# A nanobody against an enterobacterial transcriptional regulator

A glutamate sits on one of the target's helices, a negative charge beside a hydrophobic patch of phenylalanine, methionine and leucine. What should a binder offer such a surface? The target is a transcriptional regulator from Enterobacteriaceae, and the binder is a nanobody with three binding loops, CDR1 to CDR3.

Target sequence: MTKGNISERDFEILIKLSGIHSQKAILALKKYYVDGVIRKIACFDSNLSQSYFSIAARKFEFTLMLINELSARVYQ

Starting nanobody: QVQLQESGGGLVQAGGSLRLSCAASGNTDGIIFMGWYRQAPGKEREFVAAIALTDITLYADSVKGRFTISRDNAKNTVYLQMNSLKPEDTAVYYCASGLNKYWGQGTQVTVSS

Folding the sequences together gives this model.
Amino acid sequence: MTKGNISERDFEILIKLSGIHSQKAILALKKYYVDGVIRKIACFDSNLSQSYFSIAARKFEFTLMLINELSARVYQ
Amino acid sequence: QVQLQESGGGLVQAGGSLRLSCAASGNTDGIIFMGWYRQAPGKEREFVAAIALTDITLYADSVKGRFTISRDNAKNTVYLQMNSLKPEDTAVYYCASGLNKYWGQGTQVTVSS
Repeated sequence: MTKGNISERDFEILIKLSGIHSQKAILALKKYYVDGVIRKIACFDSNLSQSYFSIAARKFEFTLMLINELSARVYQ
Repeated sequence: QVQLQESGGGLVQAGGSLRLSCAASGNTDGIIFMGWYRQAPGKEREFVAAIALTDITLYADSVKGRFTISRDNAKNTVYLQMNSLKPEDTAVYYCASGLNKYWGQGTQVTVSS
């Protein structure tokens, strides 16, 4: 459940909606969710602690879950 | 490309408990979260709960405090622990993933008074 399948365009929209502003966090999240780079390497390459990655990833994933629920209600 | 298999449904008296399981198989790469929906006869399908890779959770208000969603990453399995069950929880429970692209067949939960 860790290989990236989010398009770069969808990722950019999700980042804007999630309120994540740190460029290091954005880069690490992109490597993980778009490029499929494993968490440890995504953090290392981005100079981001794994604990800060966890905080940012929680914001990102919560945003995605809310959007999915909103989409299911509004457009169905 | 992804198969979801629910289990754990059944008949239980009000106030009782059940634990549902959803096992994912096939190409599960890129699945970020999995969740549960339910549908009672004559009603719209409704969201119940979801859990993501970071273990962040989301619950419908009607089940908060009674239901707990959890996961076992090693088994690609998500669980729904349902406590203090009420007759209004009676429904077919569906597991969903892939931004609701993949759905299980559903498992019946019946809560008798």

All structures and outcomes here come from computation, and none has been measured in an assay. Residues are numbered sequentially along each chain, without an antibody numbering scheme. The glutamate is the target's Glu61, and the patch is its Phe62, Leu64, Met65 and Leu66. Each step mutates the nanobody and is compared with the working design, the best so far, beginning with the starting sequence.

## The three loops on the helical face

Is the Asp29Glu/Thr54Asp variant an improvement for binding the target?

Result: No, it is predicted to be a large step backward. In the working design, Asp29 of CDR1 rests against the target's Lys3. Thr54 of CDR2 lies against the target's Ala57, Arg58 and Glu61, hydrogen bonding to Glu61 and, through the backbone, to Arg58. The variant cannot be placed reliably. An aspartate might repel Glu61, although the paired mutations cannot be separated.

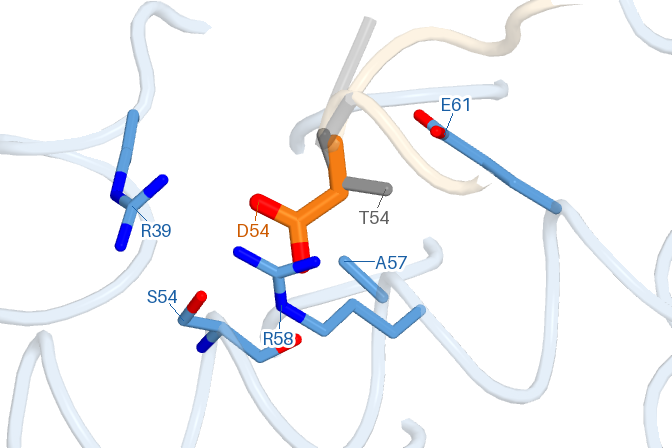
Thr54Asp, laid onto the earlier design's pose near the target's Ala57, Arg58 and Glu61, with the old side chain gray, the new one orange and target residues blue. In every panel, a dashed line is a polar contact in that particular model; only those that persist from model to model count as bonds in the text.

Does Ile56Tyr/Asn100Tyr weaken binding?

Result: Yes, the prediction is that it does, severely. Ile56 of CDR2 covers the target's Phe62 and Met65, while Asn100 of CDR3 hydrogen bonds to the target's Asn68. With both tyrosines, no dependable pose emerges. Either ring may be too bulky for the place it inherits.

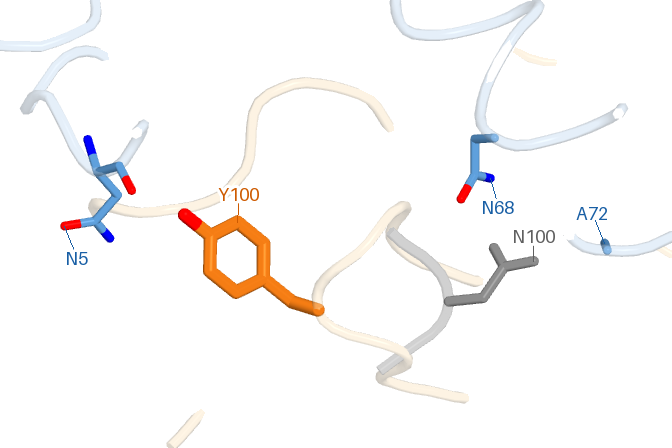
Asn100Tyr, laid onto the earlier design's pose, with the target's Asn5, Asn68 and Ala72.

What does Ile51Pro/Asp55Thr do to recognition of the target?

Result: Predicted recognition suffers greatly, and the binding position becomes uncertain. Both residues belong to CDR2: Ile51 only grazes the target's Met65, and Asp55 its Arg58. Such faint contacts explain little, but proline restricts the backbone and could distort the loop.

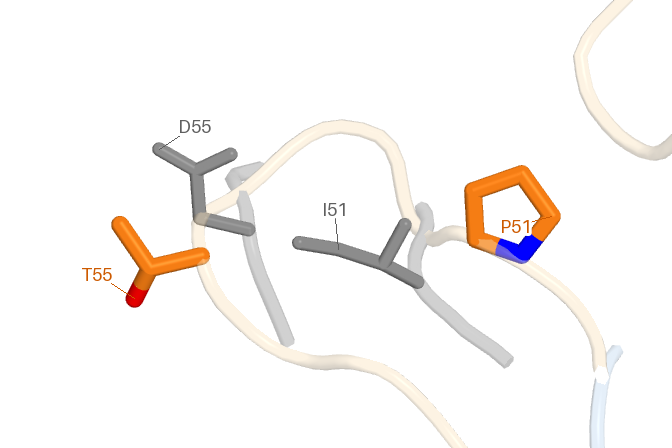
Ile51Pro and Asp55Thr, with no target residue near enough to be drawn.

Is the Gly30Tyr/Ile56Gly variant a weaker or stronger partner?

Result: Much weaker, by prediction, with no settled pose. Gly30 of CDR1 ordinarily just brushes the target's Asn5, so a tyrosine could crowd that spot. Glycine at 56 removes the side chain covering the target's Phe62 and Met65. Either could account for the loss.

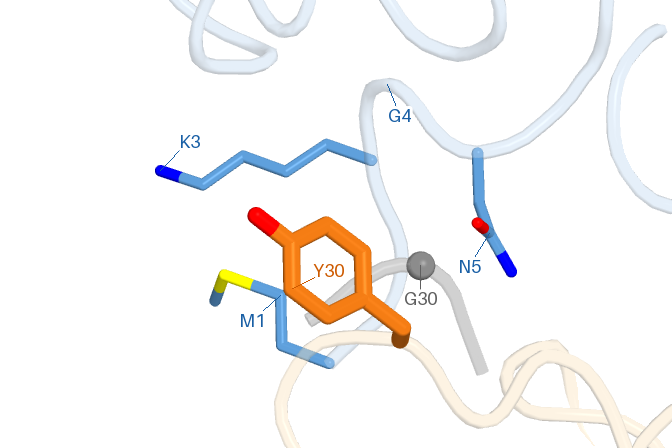
Gly30Tyr beside the target's Met1, Lys3, Gly4 and Asn5.

Does Leu53Arg/Leu58Met, both in CDR2, improve on the working design?

Result: No, the computed outcome is a step backward. Arg53 keeps the backbone hydrogen bond to the target's Glu61 and adds a bond to its Tyr32. Met58 meets the same target residues as the leucine: Phe62, Met65 and Leu66. These contacts do not explain the decline, but they show that an added hydrogen bond need not improve a design.

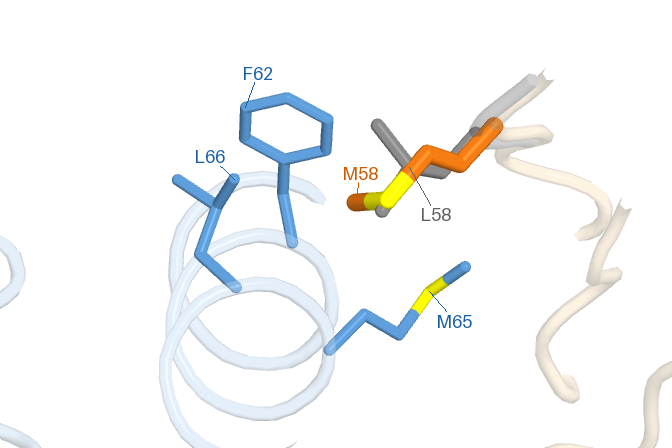
Leu58Met against the target's Phe62, Met65 and Leu66.

Does Ile31Leu/Ile32Phe, in CDR1, weaken binding?

Result: Yes, modelled binding falls sharply, and the variant has no trustworthy placement. Ile31 makes no lasting contact, but Ile32 nestles among the target's Ile6, Tyr33, Glu61 and Leu64. A rigid ring may fit poorly in that recess, though the change at 31 could also contribute.

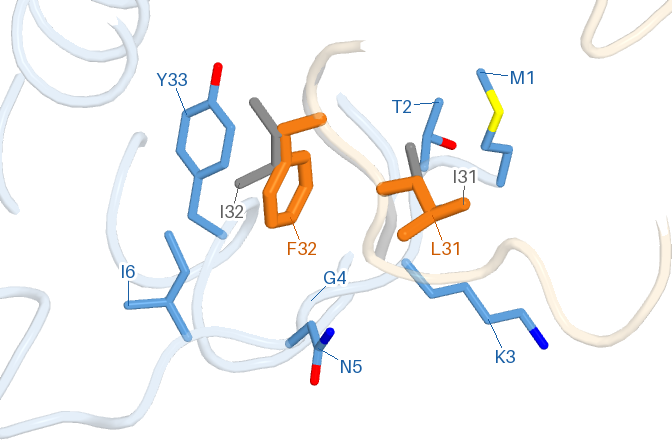
Ile31Leu/Ile32Phe near the target's residues Met1 to Ile6 and Tyr33.

How does Thr54Leu alone affect recognition?

Result: Recognition is predicted to suffer badly, leaving no convincing pose. Here a single mutation is responsible. Leucine is larger than threonine and has no hydroxyl to offer the target's Glu61. A reasonable inference is that this position suits a small hydrogen bond donor.

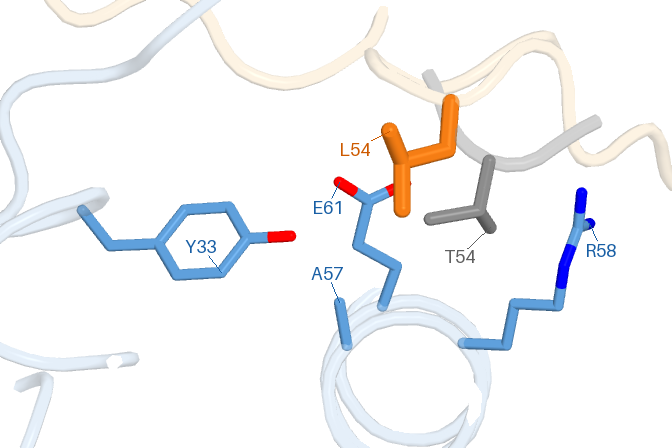
Thr54Leu with the target's Tyr33, Ala57, Arg58 and Glu61.

Is Gly30Gln/Phe33Asn a weaker or stronger partner?

Result: Far weaker, it appears from the prediction, which cannot position it reliably. Phe33 of CDR1 spreads across the target's Leu64, Met65 and Asn68, and a small polar asparagine would probably leave that surface poorly covered. The glutamine, replacing the glycine near the target's Asn5, may share the blame.

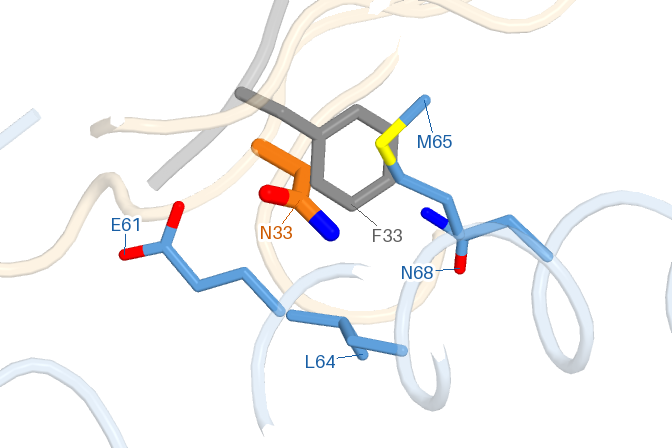
Phe33Asn facing the target's Glu61, Leu64, Met65 and Asn68.

Is Ile56Asn/Asn100Leu an improvement?

Result: No, it is a large predicted setback, without a well-defined complex. The pair puts a polar amide at the target's hydrophobic Phe62 and Met65, and a hydrocarbon where the nanobody hydrogen bonds to the target's Asn68. Both look chemically mismatched, and their shares are unknown.

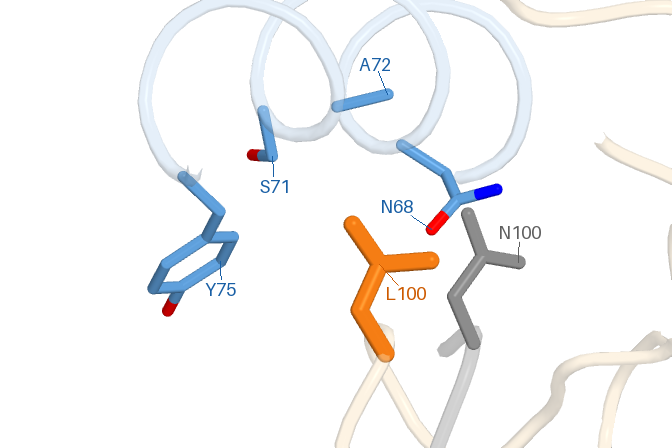
Asn100Leu near the target's Asn68, Ser71, Ala72 and Tyr75.

Does Ile32Phe/Ile56Phe weaken binding?

Result: Yes, it is expected to, by a wide margin, and the pose is again unresolved. The original isoleucines sit in the target's recess by Tyr33 and on its Phe62 and Met65, respectively. Phenylalanine is hydrophobic too, so the trouble is more likely size or shape at one or both sites.

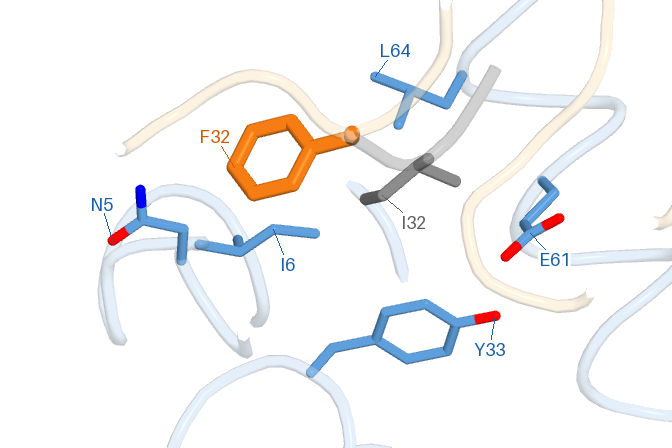
Ile32Phe among the target's Ile6, Tyr33, Glu61 and Leu64.

What becomes of recognition with Asp29Leu/Thr57Asn?

Result: It suffers heavily in the prediction, and no credible arrangement is found. Leucine removes the negative charge next to the target's Lys3. Thr57 of CDR2 only skims the target's Phe62 and Met65, but could help shape its loop. Either explanation remains tentative.

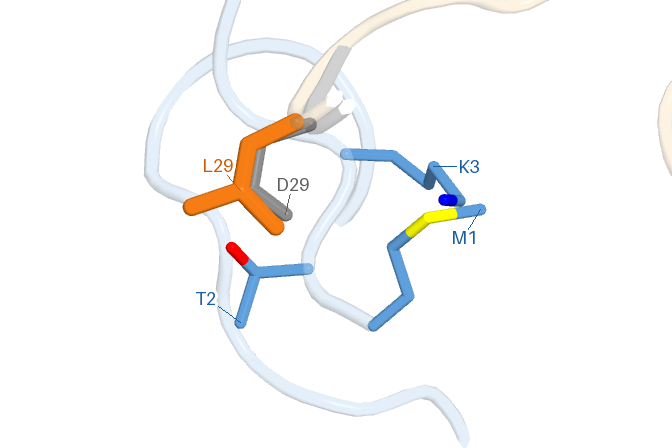
Asp29Leu beside the target's Met1, Thr2 and Lys3.

## CDR2 around the target's Glu61 and Met65

Is Ile51Met a weaker or stronger partner?

Result: Weaker, the prediction suggests. Methionine grazes the target's Met65 just as isoleucine does, but the nanobody's Leu58 loses its own contact with Met65. Ile51 may therefore matter indirectly, by holding other residues in position.

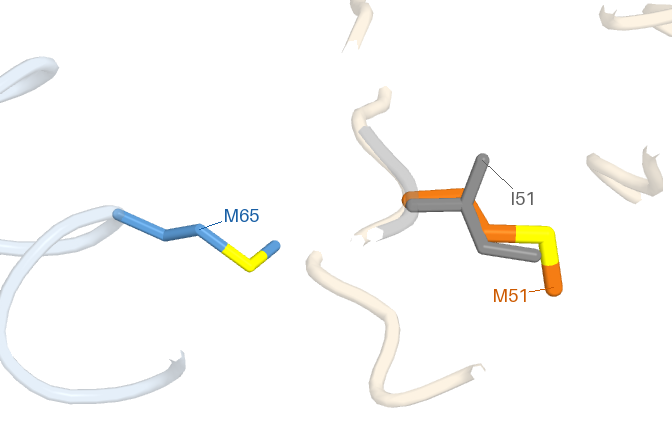
Ile51Met near the target's Met65.

Does Thr54Val/Leu58Ile make a better binder?

Result: No, it is predicted to be far worse, and its placement is unreliable. Valine resembles threonine in shape but lacks the hydroxyl, which fits the idea that the target's Glu61 needs a donor. However, isoleucine at 58 also changes the shape presented to the target's Phe62, Met65 and Leu66, so the hydroxyl is not tested alone.

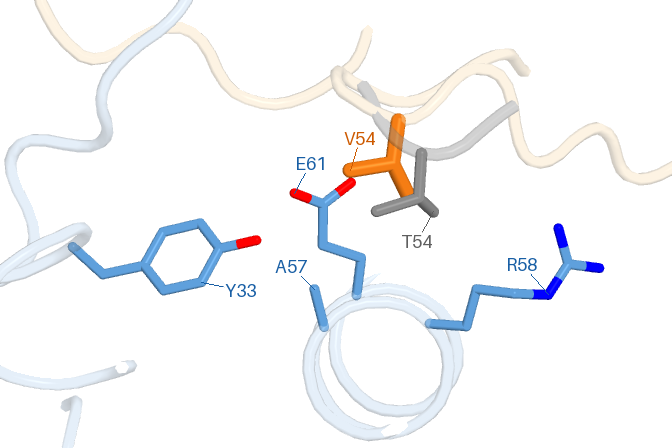
Thr54Val with the target's Tyr33, Ala57, Arg58 and Glu61.

Does Ala52His weaken binding?

Result: Yes, computed binding drops steeply, with no clear docking position. The methyl group of Ala52 lies directly against the target's Glu61 and Met65. There is probably no room for a histidine ring between the loop and the helix.

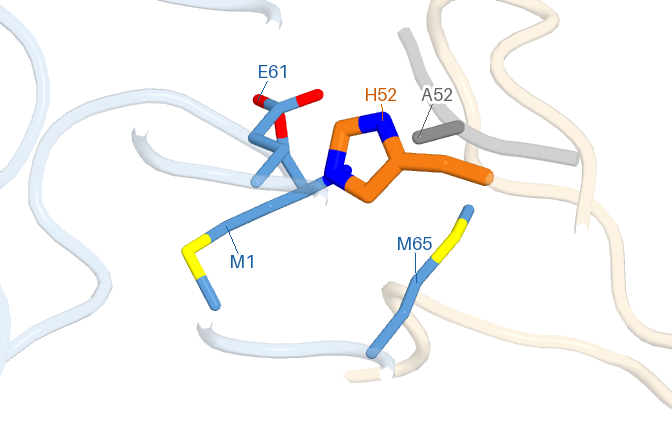
Ala52His with the target's Met1, Glu61 and Met65.

And how does Ala52Gly affect recognition?

Result: Predicted recognition improves. Glycine makes only glancing contact with the target's Met1, Glu61 and Met65, but other nanobody residues gain contacts: Ala50 with the target's Met65, Met34 with its Met1, and Leu53 with its Lys3. Removing the methyl seems to let the surrounding surfaces settle together, consistent with the poor showing of histidine. Gly52 is carried forward in the working design.

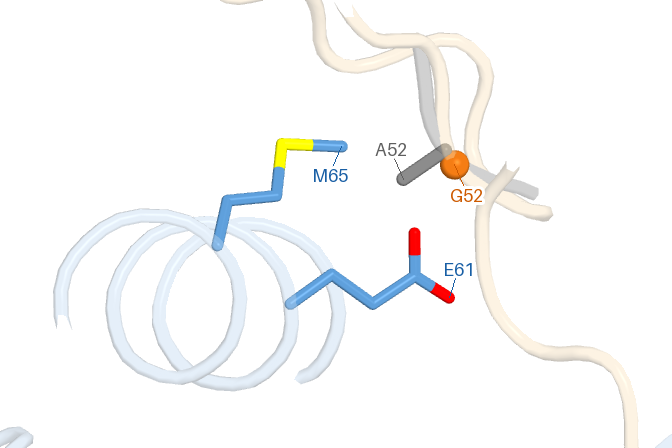
Ala52Gly beside the target's Glu61 and Met65.

With Gly52 in place, is Thr54Tyr a weaker or stronger partner?

Result: Weaker, it appears from the model. Tyrosine reaches the target's Arg39, Phe53 and Ser54, hydrogen bonds to its Tyr32, and keeps contact with its Ala57 and Arg58. Backbone bonds link the residue to Arg58 and Glu61, but the side-chain bond to Glu61 disappears. The nanobody's Met34 and Arg71 also lose the target's Met1, and Leu53 loses its Lys3. A hydroxyl held this far out apparently cannot replace threonine's.

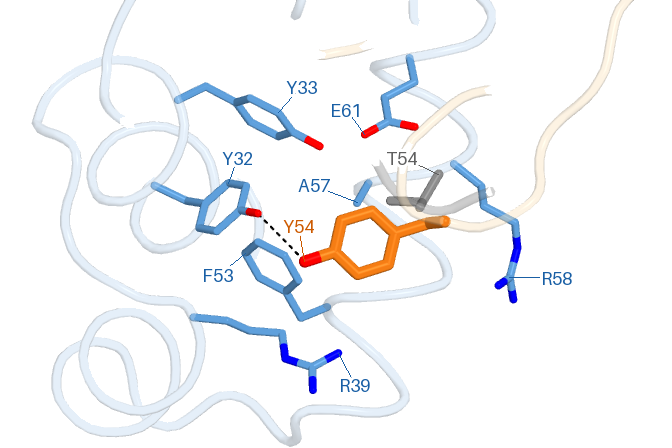
Thr54Tyr with the target's Tyr32, Arg39, Phe53, Ala57, Arg58 and Glu61.

Is Ile51Arg an improvement?

Result: No, the prediction is a large step backward. Arginine still only brushes the target's Met65. Elsewhere, the nanobody's Asp55 gains a salt bridge to the target's Arg58, and Gly30 a backbone hydrogen bond to its Lys3. Yet Met34 and Leu53 lose the target's Met1, and Ile56 loses its Arg58. As with methionine, replacing Ile51 seems to disturb how the rest of the nanobody sits.

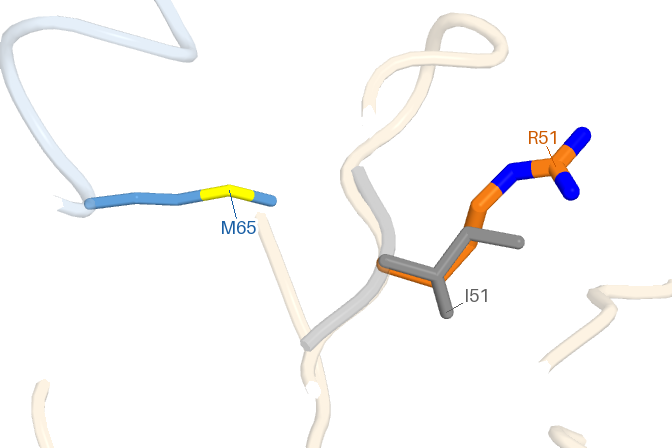
Ile51Arg near the target's Met65.

Does Thr54Ser/Ile56Val weaken binding?

Result: No, it is predicted to strengthen it. Serine gives up threonine's snug fit against the target's Glu61 but preserves the side-chain and backbone hydrogen bonds to it, along with contact with Ala57 and Arg58. Valine keeps the target's Arg58, Phe62 and Met65 and adds Glu61, while the nanobody's Leu53 loses the target's Lys3. Each mutation trims a carbon while retaining its chemistry, which may ease the fit. Neither can be credited alone, and both join the working design.

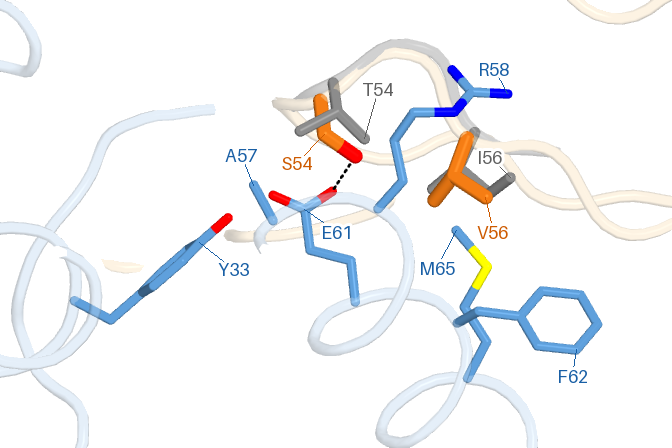
Thr54Ser/Ile56Val against the target's Ala57, Arg58, Glu61, Phe62 and Met65.

## CDR1 and CDR2 at the target's N-terminus

What is the effect of Thr28Leu/Leu53Tyr on recognition?

Result: Modelled recognition improves. In CDR1, position 28 trades a backbone hydrogen bond to the target's Thr2 for leucine resting on its Met1. Tyr53 also loses contact with Thr2, but stays against Met1 and retains the backbone bond to the target's Glu61. Hydrophobic cover for Met1 is a plausible reason, though the contributions cannot be separated. Both mutations are kept.

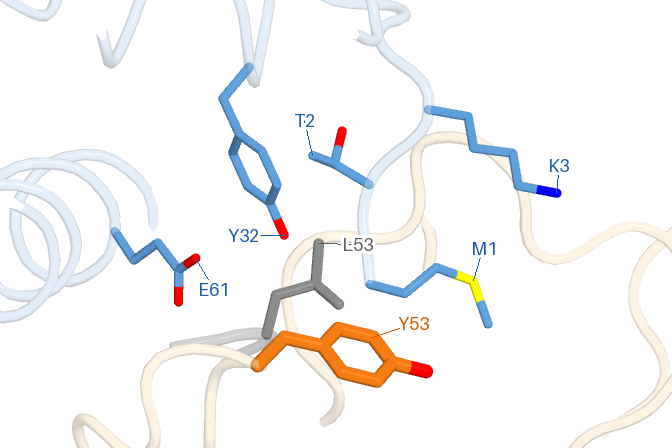
Leu53Tyr with the target's Met1, Thr2, Lys3, Tyr32 and Glu61.

## What the target asks of a binder

The best design overall carries Thr28Leu/Ala52Gly/Leu53Tyr/Thr54Ser/Ile56Val. It is predicted to bind far better than the starting nanobody, and its interface is modelled with confidence.

Final nanobody: QVQLQESGGGLVQAGGSLRLSCAASGNLDGIIFMGWYRQAPGKEREFVAAIGYSDVTLYADSVKGRFTISRDNAKNTVYLQMNSLKPEDTAVYYCASGLNKYWGQGTQVTVSS

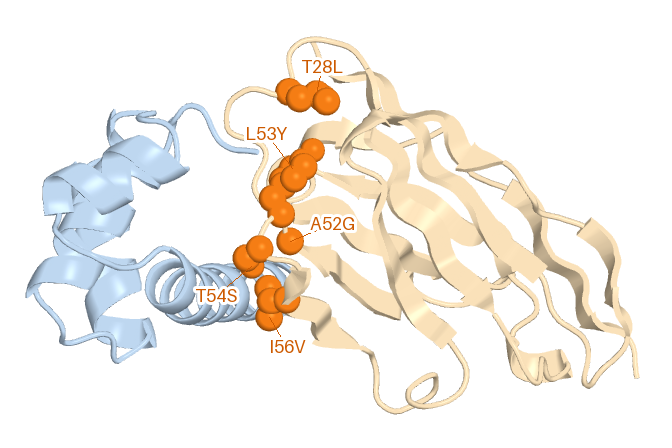
The whole final complex, with the target pale blue, the binder pale orange and side chains that differ from the start as orange spheres.

The predictions favor a compact CDR2 against the target's Glu61 and Met65: glycine at 52, a small hydroxyl side chain at 54 to bond with Glu61, and a small branched hydrophobe at 56. The nanobody's Ile32, Phe33, Ala50, Leu58 and Leu99 complete the cover over the target's hydrophobic patch.

At the edges, the favored design has Leu28 and Tyr53 on the target's Met1, Asp29 by its Lys3, Asn100 bonding to its Asn68, and the framework's Tyr37 and Phe47 at its Glu69. Several of these positions are never mutated, so their importance is inferred from contacts alone.

The predictions argue against bulk at 52, large or hydroxyl-free side chains at 54, and replacing Ile51. Aromatic rings at 32 or 56, and the loss of hydrophobic character at 33 or 56, also look unfavorable, though that evidence comes only from paired mutations. Throughout, they favor a close fit around the target's Glu61 and Met65 over new polar contacts farther away.